Client: The target is a cupin type-1 domain-containing protein from Fagaceae.

Target sequence: MLFIYAPHWNRNAHSVIYVLRGHAQSSVVDNFGQIVYNHELQQDQILTVPQNFAVVKRASIEGFEWVAFKTNNRAQISPLAGRNSIHKVIPTDVLANAFQLRQEDVSELKDNMDQQENTLIRPSISSPQRRAIA

Starting minibinder: EDYVLVEYNRVSGGGTTVTKKRVPKKAFKFLEDWVKKFGDEFFVTHNAASDSQGKFLIELIKKILKEFPFFEIDEE

In silico complex, binder last:
């Protein structure tokens, strides 16, 4: 598993996911913080993600190809991380207090998120460089 | 007219592709019926390829994807 699709939830639609090719370890969390799915999602499988449930996918190195059918033609997501996440606009001191972190750590967190265009994140193994994944 | 949003997503070789298409809701009524069937108890996601209900849904999805291709090119 080399790529993480950033955690997100569907704001105004249910999502039915059909896997065309590849595989990903996928997790779905309900509105009460309970994991309701935590398995490898493979080709020809379907995963239904209810509105507001958080979803995380860890794509394999072979790649991952899927189609999502969303029950709203203006479906939108709320990402947990990345350039389009709410963390961009929350003041640093507020976010630091919310996470119980130092303000300088939160500033670095926000800078790292601003550098990411979209939702694919790969943790560095030995890491002299952080890498934004398009 | 009511539409369903269909997102094609691909992750490969260090890149991500997202293509979105709006498809008439009539073509996807089975998906809405599927979601409604599990909507009130919707904390368990069905994911078995050998399940007869899942298999029917997969076949319908494949038919619709053939009718509404994501990589349509206007010229040849």

Consultant: All the structures here, and the binding outcomes drawn from them, are computed rather than measured.

Client: Which way does changing the binder's Tyr8 to Gln, Arg10 to Gln and Ala49 to Leu shift affinity?

Consultant: Downward; predicted affinity drops sharply, and no reliable pose emerges. In the starting design, Tyr8 on the first strand lies against target Leu20, Val67 and Glu65, hydrogen bonding to the last, which Arg10 also touches. Loop residue Ala49 has no steady contact. Losing the aromatic ring may matter, but the substitutions cannot be separated.

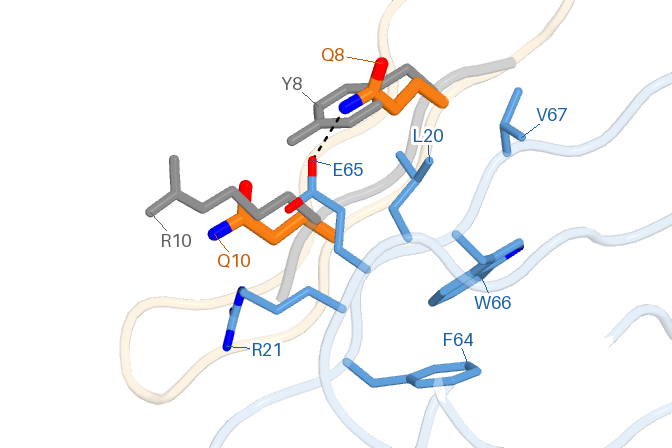
Tyr8 to Gln and Arg10 to Gln near target Leu20, Glu65 and Val67, with old side chains gray, new ones orange and target residues blue. In every panel, a dashed line is a polar contact in that particular model; the text follows the consensus of the predictions, so the two can differ.

Client: Is the variant with Glu7 to Ile, Leu57 to Val and Lys62 to Gly a weaker or stronger partner?

Consultant: Weaker, the prediction suggests, with no dependable pose. It gives up two salt bridges, Glu7 to target Lys70 and Lys62 to target Asp44, and shortens a side chain touching target Ile46. Glycine may also loosen the second helix.

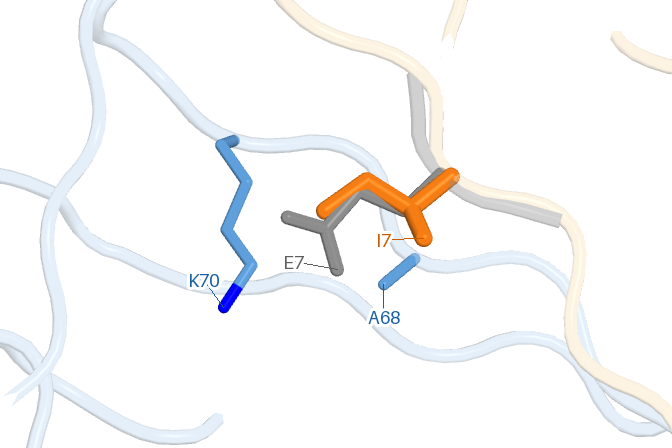
Glu7 to Ile beside target Ala68 and Lys70.

Client: Is binding lower or higher after Ile58 to Lys?

Consultant: Neither; predicted binding is essentially the same, so the starting design remains the incumbent. This second-helix position keeps target Tyr18 and trades contact with target Ile46 for a salt bridge to target Asp44, perhaps an even exchange.

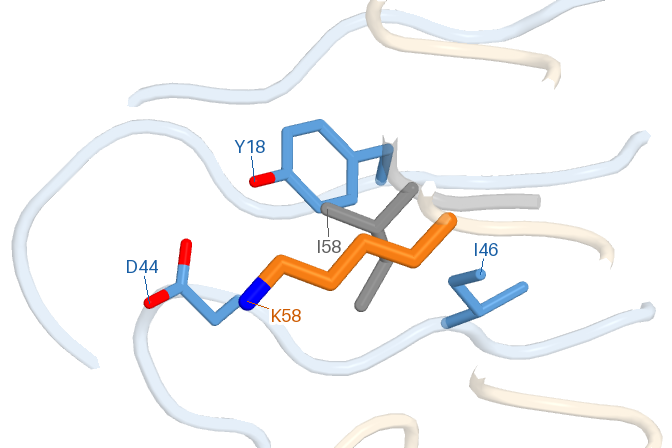
Ile58 to Lys among target Tyr18, Asp44 and Ile46.

Client: Predict how Asn9 to Glu shifts affinity.

Consultant: Downward; affinity likely drops, and the pose becomes uncertain. Asn9 pairs its backbone with target Trp66 and rests against that residue. A negative charge may suit this aromatic neighborhood poorly.

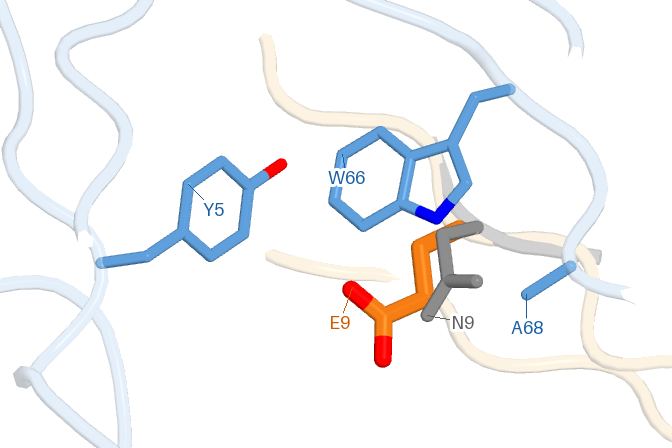
Asn9 to Glu near target Tyr5 and Trp66.

Client: Does Asn9 to Tyr make a weaker or stronger partner?

Consultant: Apparently neither, in the model. Tyrosine keeps both interactions with target Trp66 and reaches target Tyr5. The site seems to accept a ring without rewarding it, and Asn9 stays.

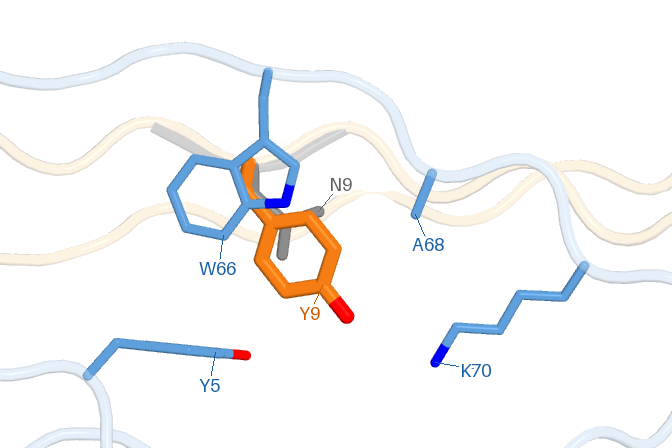
Asn9 to Tyr near target Tyr5 and Trp66.

Client: Is binding lower or higher after Glu7 to Asp, Leu57 to Ile and Ile61 to Lys?

Consultant: Lower, by prediction, with no trustworthy pose. Ile61 in the second helix sits against target Tyr18, Ile46 and Phe69, where a charge could be costly. Aspartate also has less reach toward target Lys70, so the cause is unresolved.

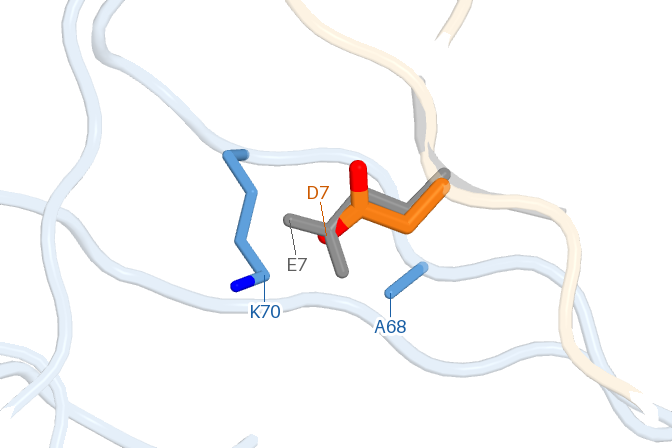
Glu7 to Asp beside target Ala68 and Lys70.

Client: Which way do Val4 to Ile, Thr16 to Leu and Ile61 to Ser move affinity?

Consultant: Upward; affinity likely rises, and this becomes the incumbent. Leu16 on the second strand meets target Tyr5, whereas threonine only grazes target Leu120. Position 4 still touches lightly, and Ser61 keeps target Tyr18 while releasing Ile46 and Phe69. Binder Arg22 also gains target Asn73. The new hydrophobic contact may help, but no substitution is isolated.

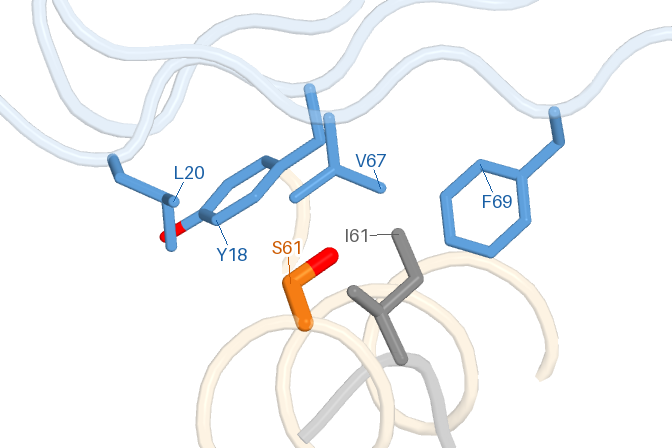
Ile61 to Ser near target Tyr18, Val67 and Phe69, with the old binder laid onto the new pose.

Client: Is the variant with Asn9 to Gly, Leu57 to Ile and Ile58 to Leu weaker or stronger?

Consultant: Weaker, it appears from the model. Gly9 retains backbone pairing with target Trp66 but has no side chain to lay against it. Leu58 leaves target Tyr18, while Ile57 keeps target Ile46. Either lost aromatic contact could be responsible.

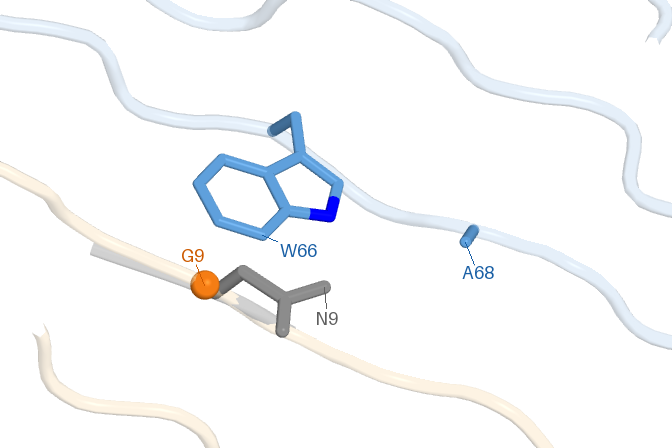
Asn9 to Gly beside target Trp66 and Ala68.

Client: Is binding lower or higher after Glu7 to Asp and Phe38 to Met?

Consultant: Much lower, as computed. Asp7 keeps the backbone bond to target Ala68 and the salt bridge to target Lys70, but lies less snugly against that lysine. Position 38, in the first helix, loses a faint touch on target Thr48. These small changes hardly explain so large a drop.

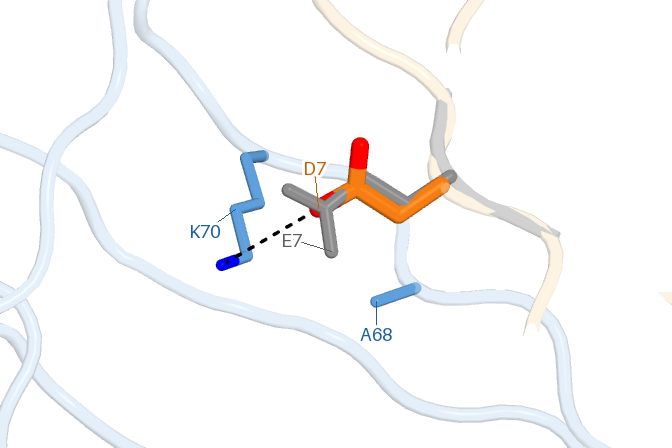
Glu7 to Asp beside target Ala68 and Lys70.

Client: Predict the shift in affinity from Glu7 to Phe with Leu57 to Gln.

Consultant: Downward; affinity likely falls steeply, and no credible pose remains. Phenylalanine cannot form a salt bridge with target Lys70, and glutamine puts a polar group where leucine meets target Ile46. Both are plausible costs.

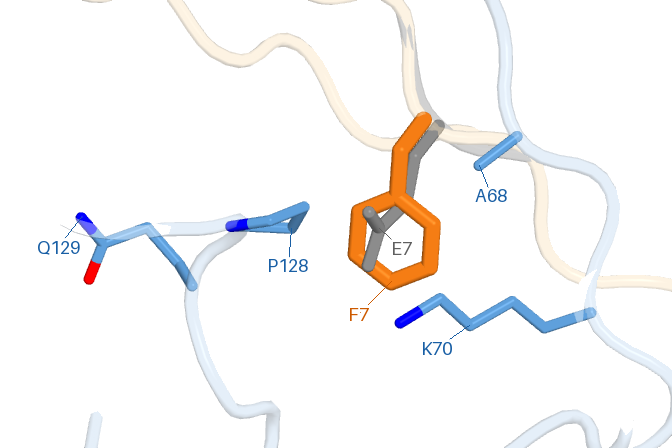
Glu7 to Phe near target Ala68 and Lys70.

Client: Do Tyr3 to Glu and Leu16 to Gly give a weaker or stronger partner?

Consultant: Weaker, the model indicates. Glu3 still touches target Asn73, but Gly16 loses target Tyr5, although binder Val11 picks up target Leu120. That fits a useful role for Leu16 without proving it.

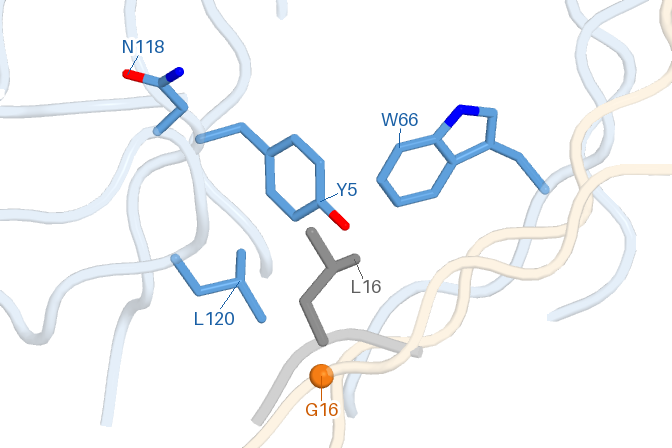
Leu16 to Gly near target Tyr5 and Leu120.

Client: Is binding lower or higher after Phe42 to Met?

Consultant: Higher, by prediction, making this the incumbent. Phe42 has no steady contact in the preceding incumbent, whereas methionine at this loop position reaches target Val28, Val36, Tyr37, Thr48, Pro50 and Phe53. Its flexible chain probably fits this largely hydrophobic patch better than a rigid ring.

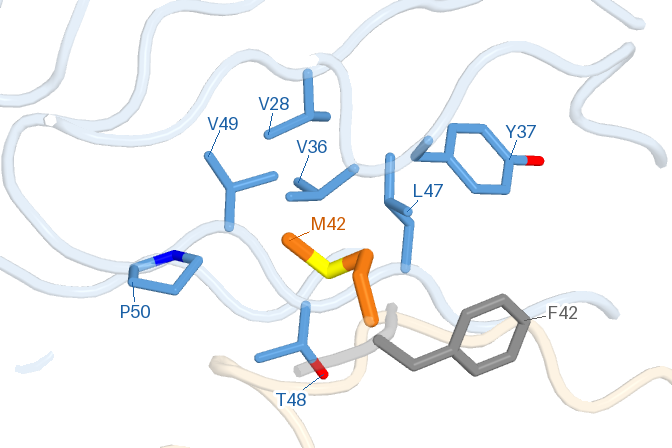
Phe42 to Met among target Val28, Val36, Tyr37, Thr48 and Pro50.

Client: Which way do Val44 to Phe and Leu60 to Ile move affinity?

Consultant: Upward; affinity likely rises, and both carry forward. Loop position 44 moves from target Tyr37, Leu41 and Gln45 to target Val36, Pro50 and Phe53, partly replacing Met42, and forms a backbone bond with target Thr48. Binder Thr45 and His46 now hydrogen bond to the backbone of target Ile46. Position 60 touches target Phe69 either way. The added strand pairing may explain the gain, though neither substitution is tested alone.

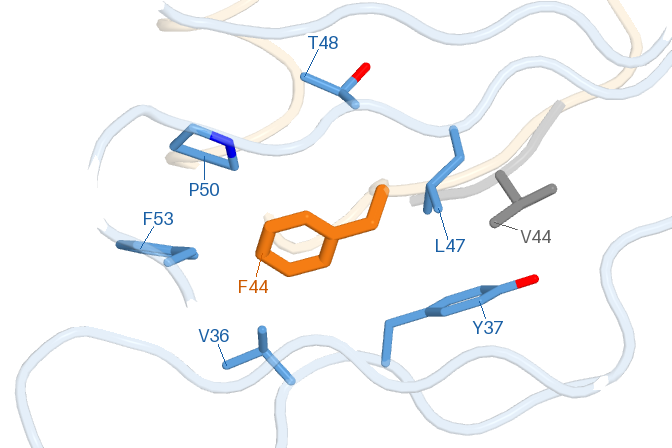
Val44 to Phe near target Val36, Pro50 and Phe53, with the old binder laid onto the new pose.

Client: Is the variant with Asn9 to Glu and Phe43 to Gly weaker or stronger?

Consultant: Far weaker, it appears in the prediction. Glu9 keeps target Trp66 and even hydrogen bonds to target Tyr5. Position 43 has no steady contact either way, yet Met42 loses target Val36 and Thr45 loses its bond to target Ile46. Glycine may loosen the loop, or the charge may be to blame.

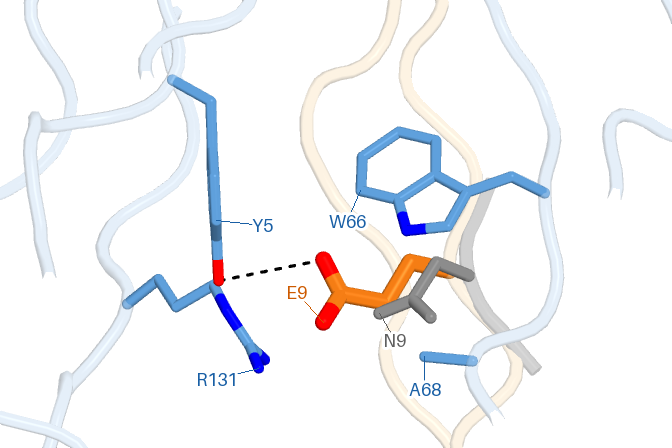
Asn9 to Glu near target Tyr5 and Trp66.

Client: Is binding lower or higher with only Asn9 to Glu on this incumbent?

Consultant: Much lower, as modelled, with no convincing pose. Glutamate beside target Trp66 is thus enough for a large predicted loss without any loop substitution.

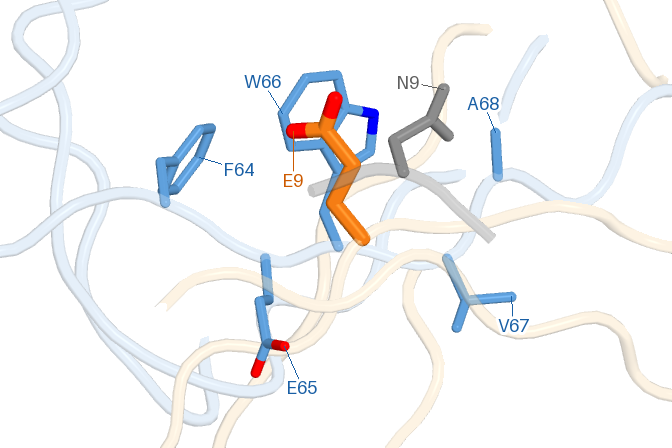
Asn9 to Glu near target Glu65 and Trp66, with the variant laid onto the earlier design's pose.

Client: Predict how Arg10 to His, Phe38 to Met and Phe44 to Leu shift affinity.

Consultant: In neither direction; affinity is likely unchanged, and the incumbent stays. His10 loses the salt bridge to target Glu65 but escapes the like charge of target Arg21. Met38 settles against target Thr48. Leu44 keeps target Val36 and its backbone bond, giving up target Pro50 and Phe53. Gains and losses may cancel.

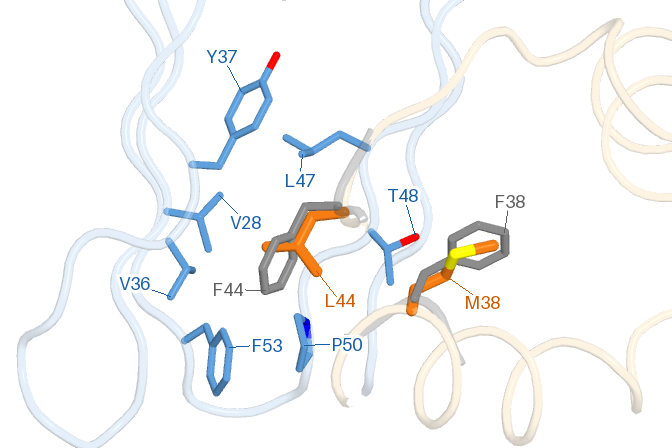
Phe44 to Leu and Phe38 to Met near target Val36, Thr48, Pro50 and Phe53.

Client: Do Tyr8 to Arg, Trp34 to Phe and Phe44 to Tyr make a weaker or stronger partner?

Consultant: A far weaker one, the model suggests. Arg8 loses target Leu20 and Glu65. Tyr44 loses the hydrophobic patch and the backbone bond to target Thr48, perhaps because its hydroxyl fits poorly. Phe34 in the first helix keeps target Val16 and Ile46 and adds Thr48, so the other two look more suspect.

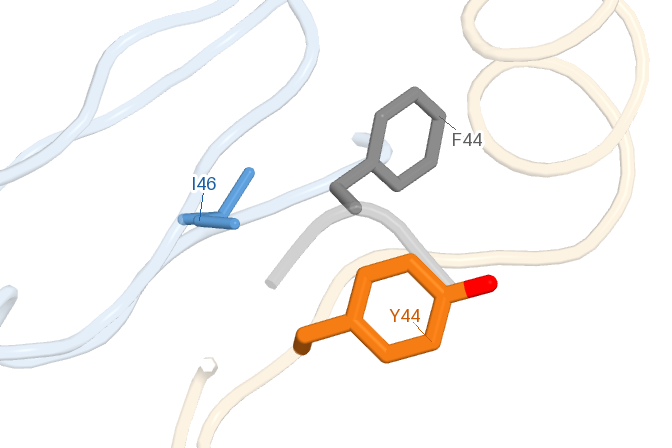
Phe44 to Tyr near target Ile46, with the old binder laid onto the new pose.

Client: Is binding lower or higher after Asn9 to Glu, Glu41 to Ala and Glu59 to Lys?

Consultant: Much lower, by prediction, and the pose is unresolved. Neither helix glutamate has a steady target contact, and replacing them does not rescue Glu9, which could account for the loss by itself.

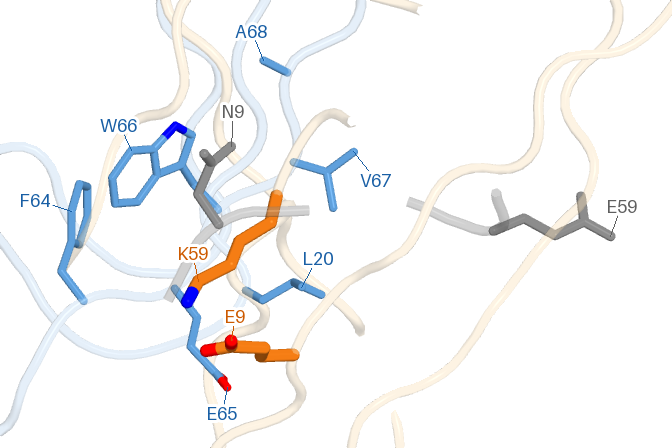
Asn9 to Glu and Glu59 to Lys with target Leu20, Glu65 and Trp66, the variant laid onto the earlier design's pose.

Client: Which way do Asn9 to Phe, Val11 to Ile and Arg22 to Met move affinity?

Consultant: Neither way; affinity is likely unchanged, so none is kept. Phe9 adds target Tyr5, as tyrosine does. Ile11 retains valine's contacts with target Phe3, Ala59, Trp66 and Leu120. Met22 loses a hydrogen bond to target Asn73 but removes a positive charge near target Arg74, possibly a fair trade.

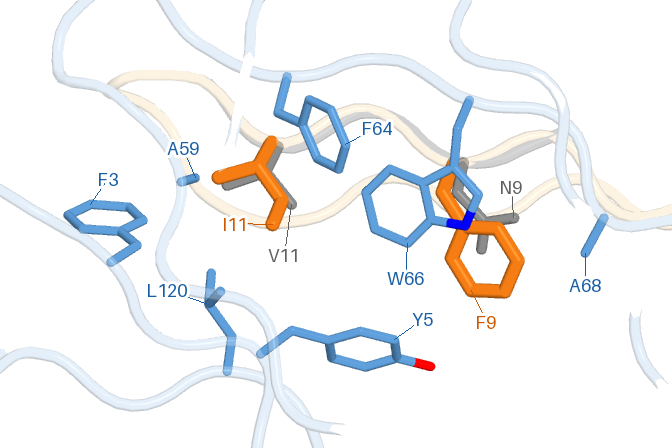
Val11 to Ile and Asn9 to Phe among target Phe3, Tyr5, Ala59, Trp66 and Leu120.

Client: Which design is best overall?

Consultant: The one carrying Val4 to Ile, Thr16 to Leu, Phe42 to Met, Val44 to Phe, Leu60 to Ile and Ile61 to Ser. It is predicted to bind far better than the start, with a confidently modelled interface.

Final sequence: EDYILVEYNRVSGGGLTVTKKRVPKKAFKFLEDWVKKFGDEMFFTHNAASDSQGKFLIEISKKILKEFPFFEIDEE

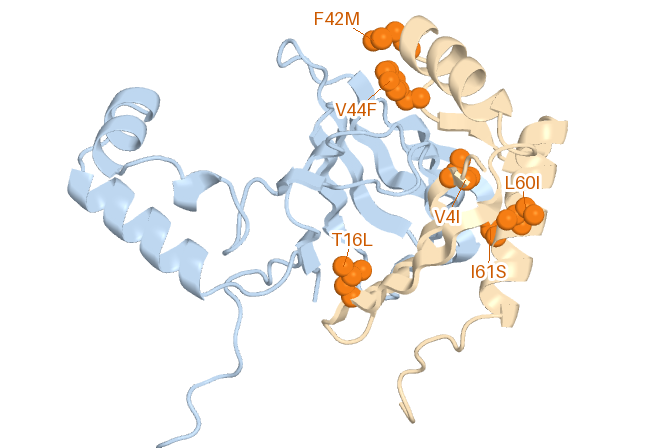
The final complex, with the target pale blue, the binder pale orange and side chains that differ from the start as orange spheres.

Client: What does this target want from a binder?

Consultant: The predictions favor backbone pairing along two target segments: binder residues 5, 7, 9 and 11 with target Lys70, Ala68, Trp66 and Phe64, and binder residues 44 to 48 with target Thr48, Ile46 and Asp44.

On the first strand, they favor Glu7 facing target Lys70, Tyr8 against target Leu20 and Glu65, asparagine or an aromatic ring at 9, and valine or isoleucine at 11. Elsewhere they favor hydrophobic side chains: Leu16 by target Tyr5, Met42 and Phe44 at the patch around target Val36, with leucine apparently tolerated at 44, and Leu57 and Ile60 against target Phe69. Position 61 can be as small as serine.

The clearest thing to avoid is glutamate at 9. Replacing Glu7 or Tyr8, introducing glycine at these contacts and placing tyrosine at 44 also accompany weaker predicted binding, though always alongside other substitutions.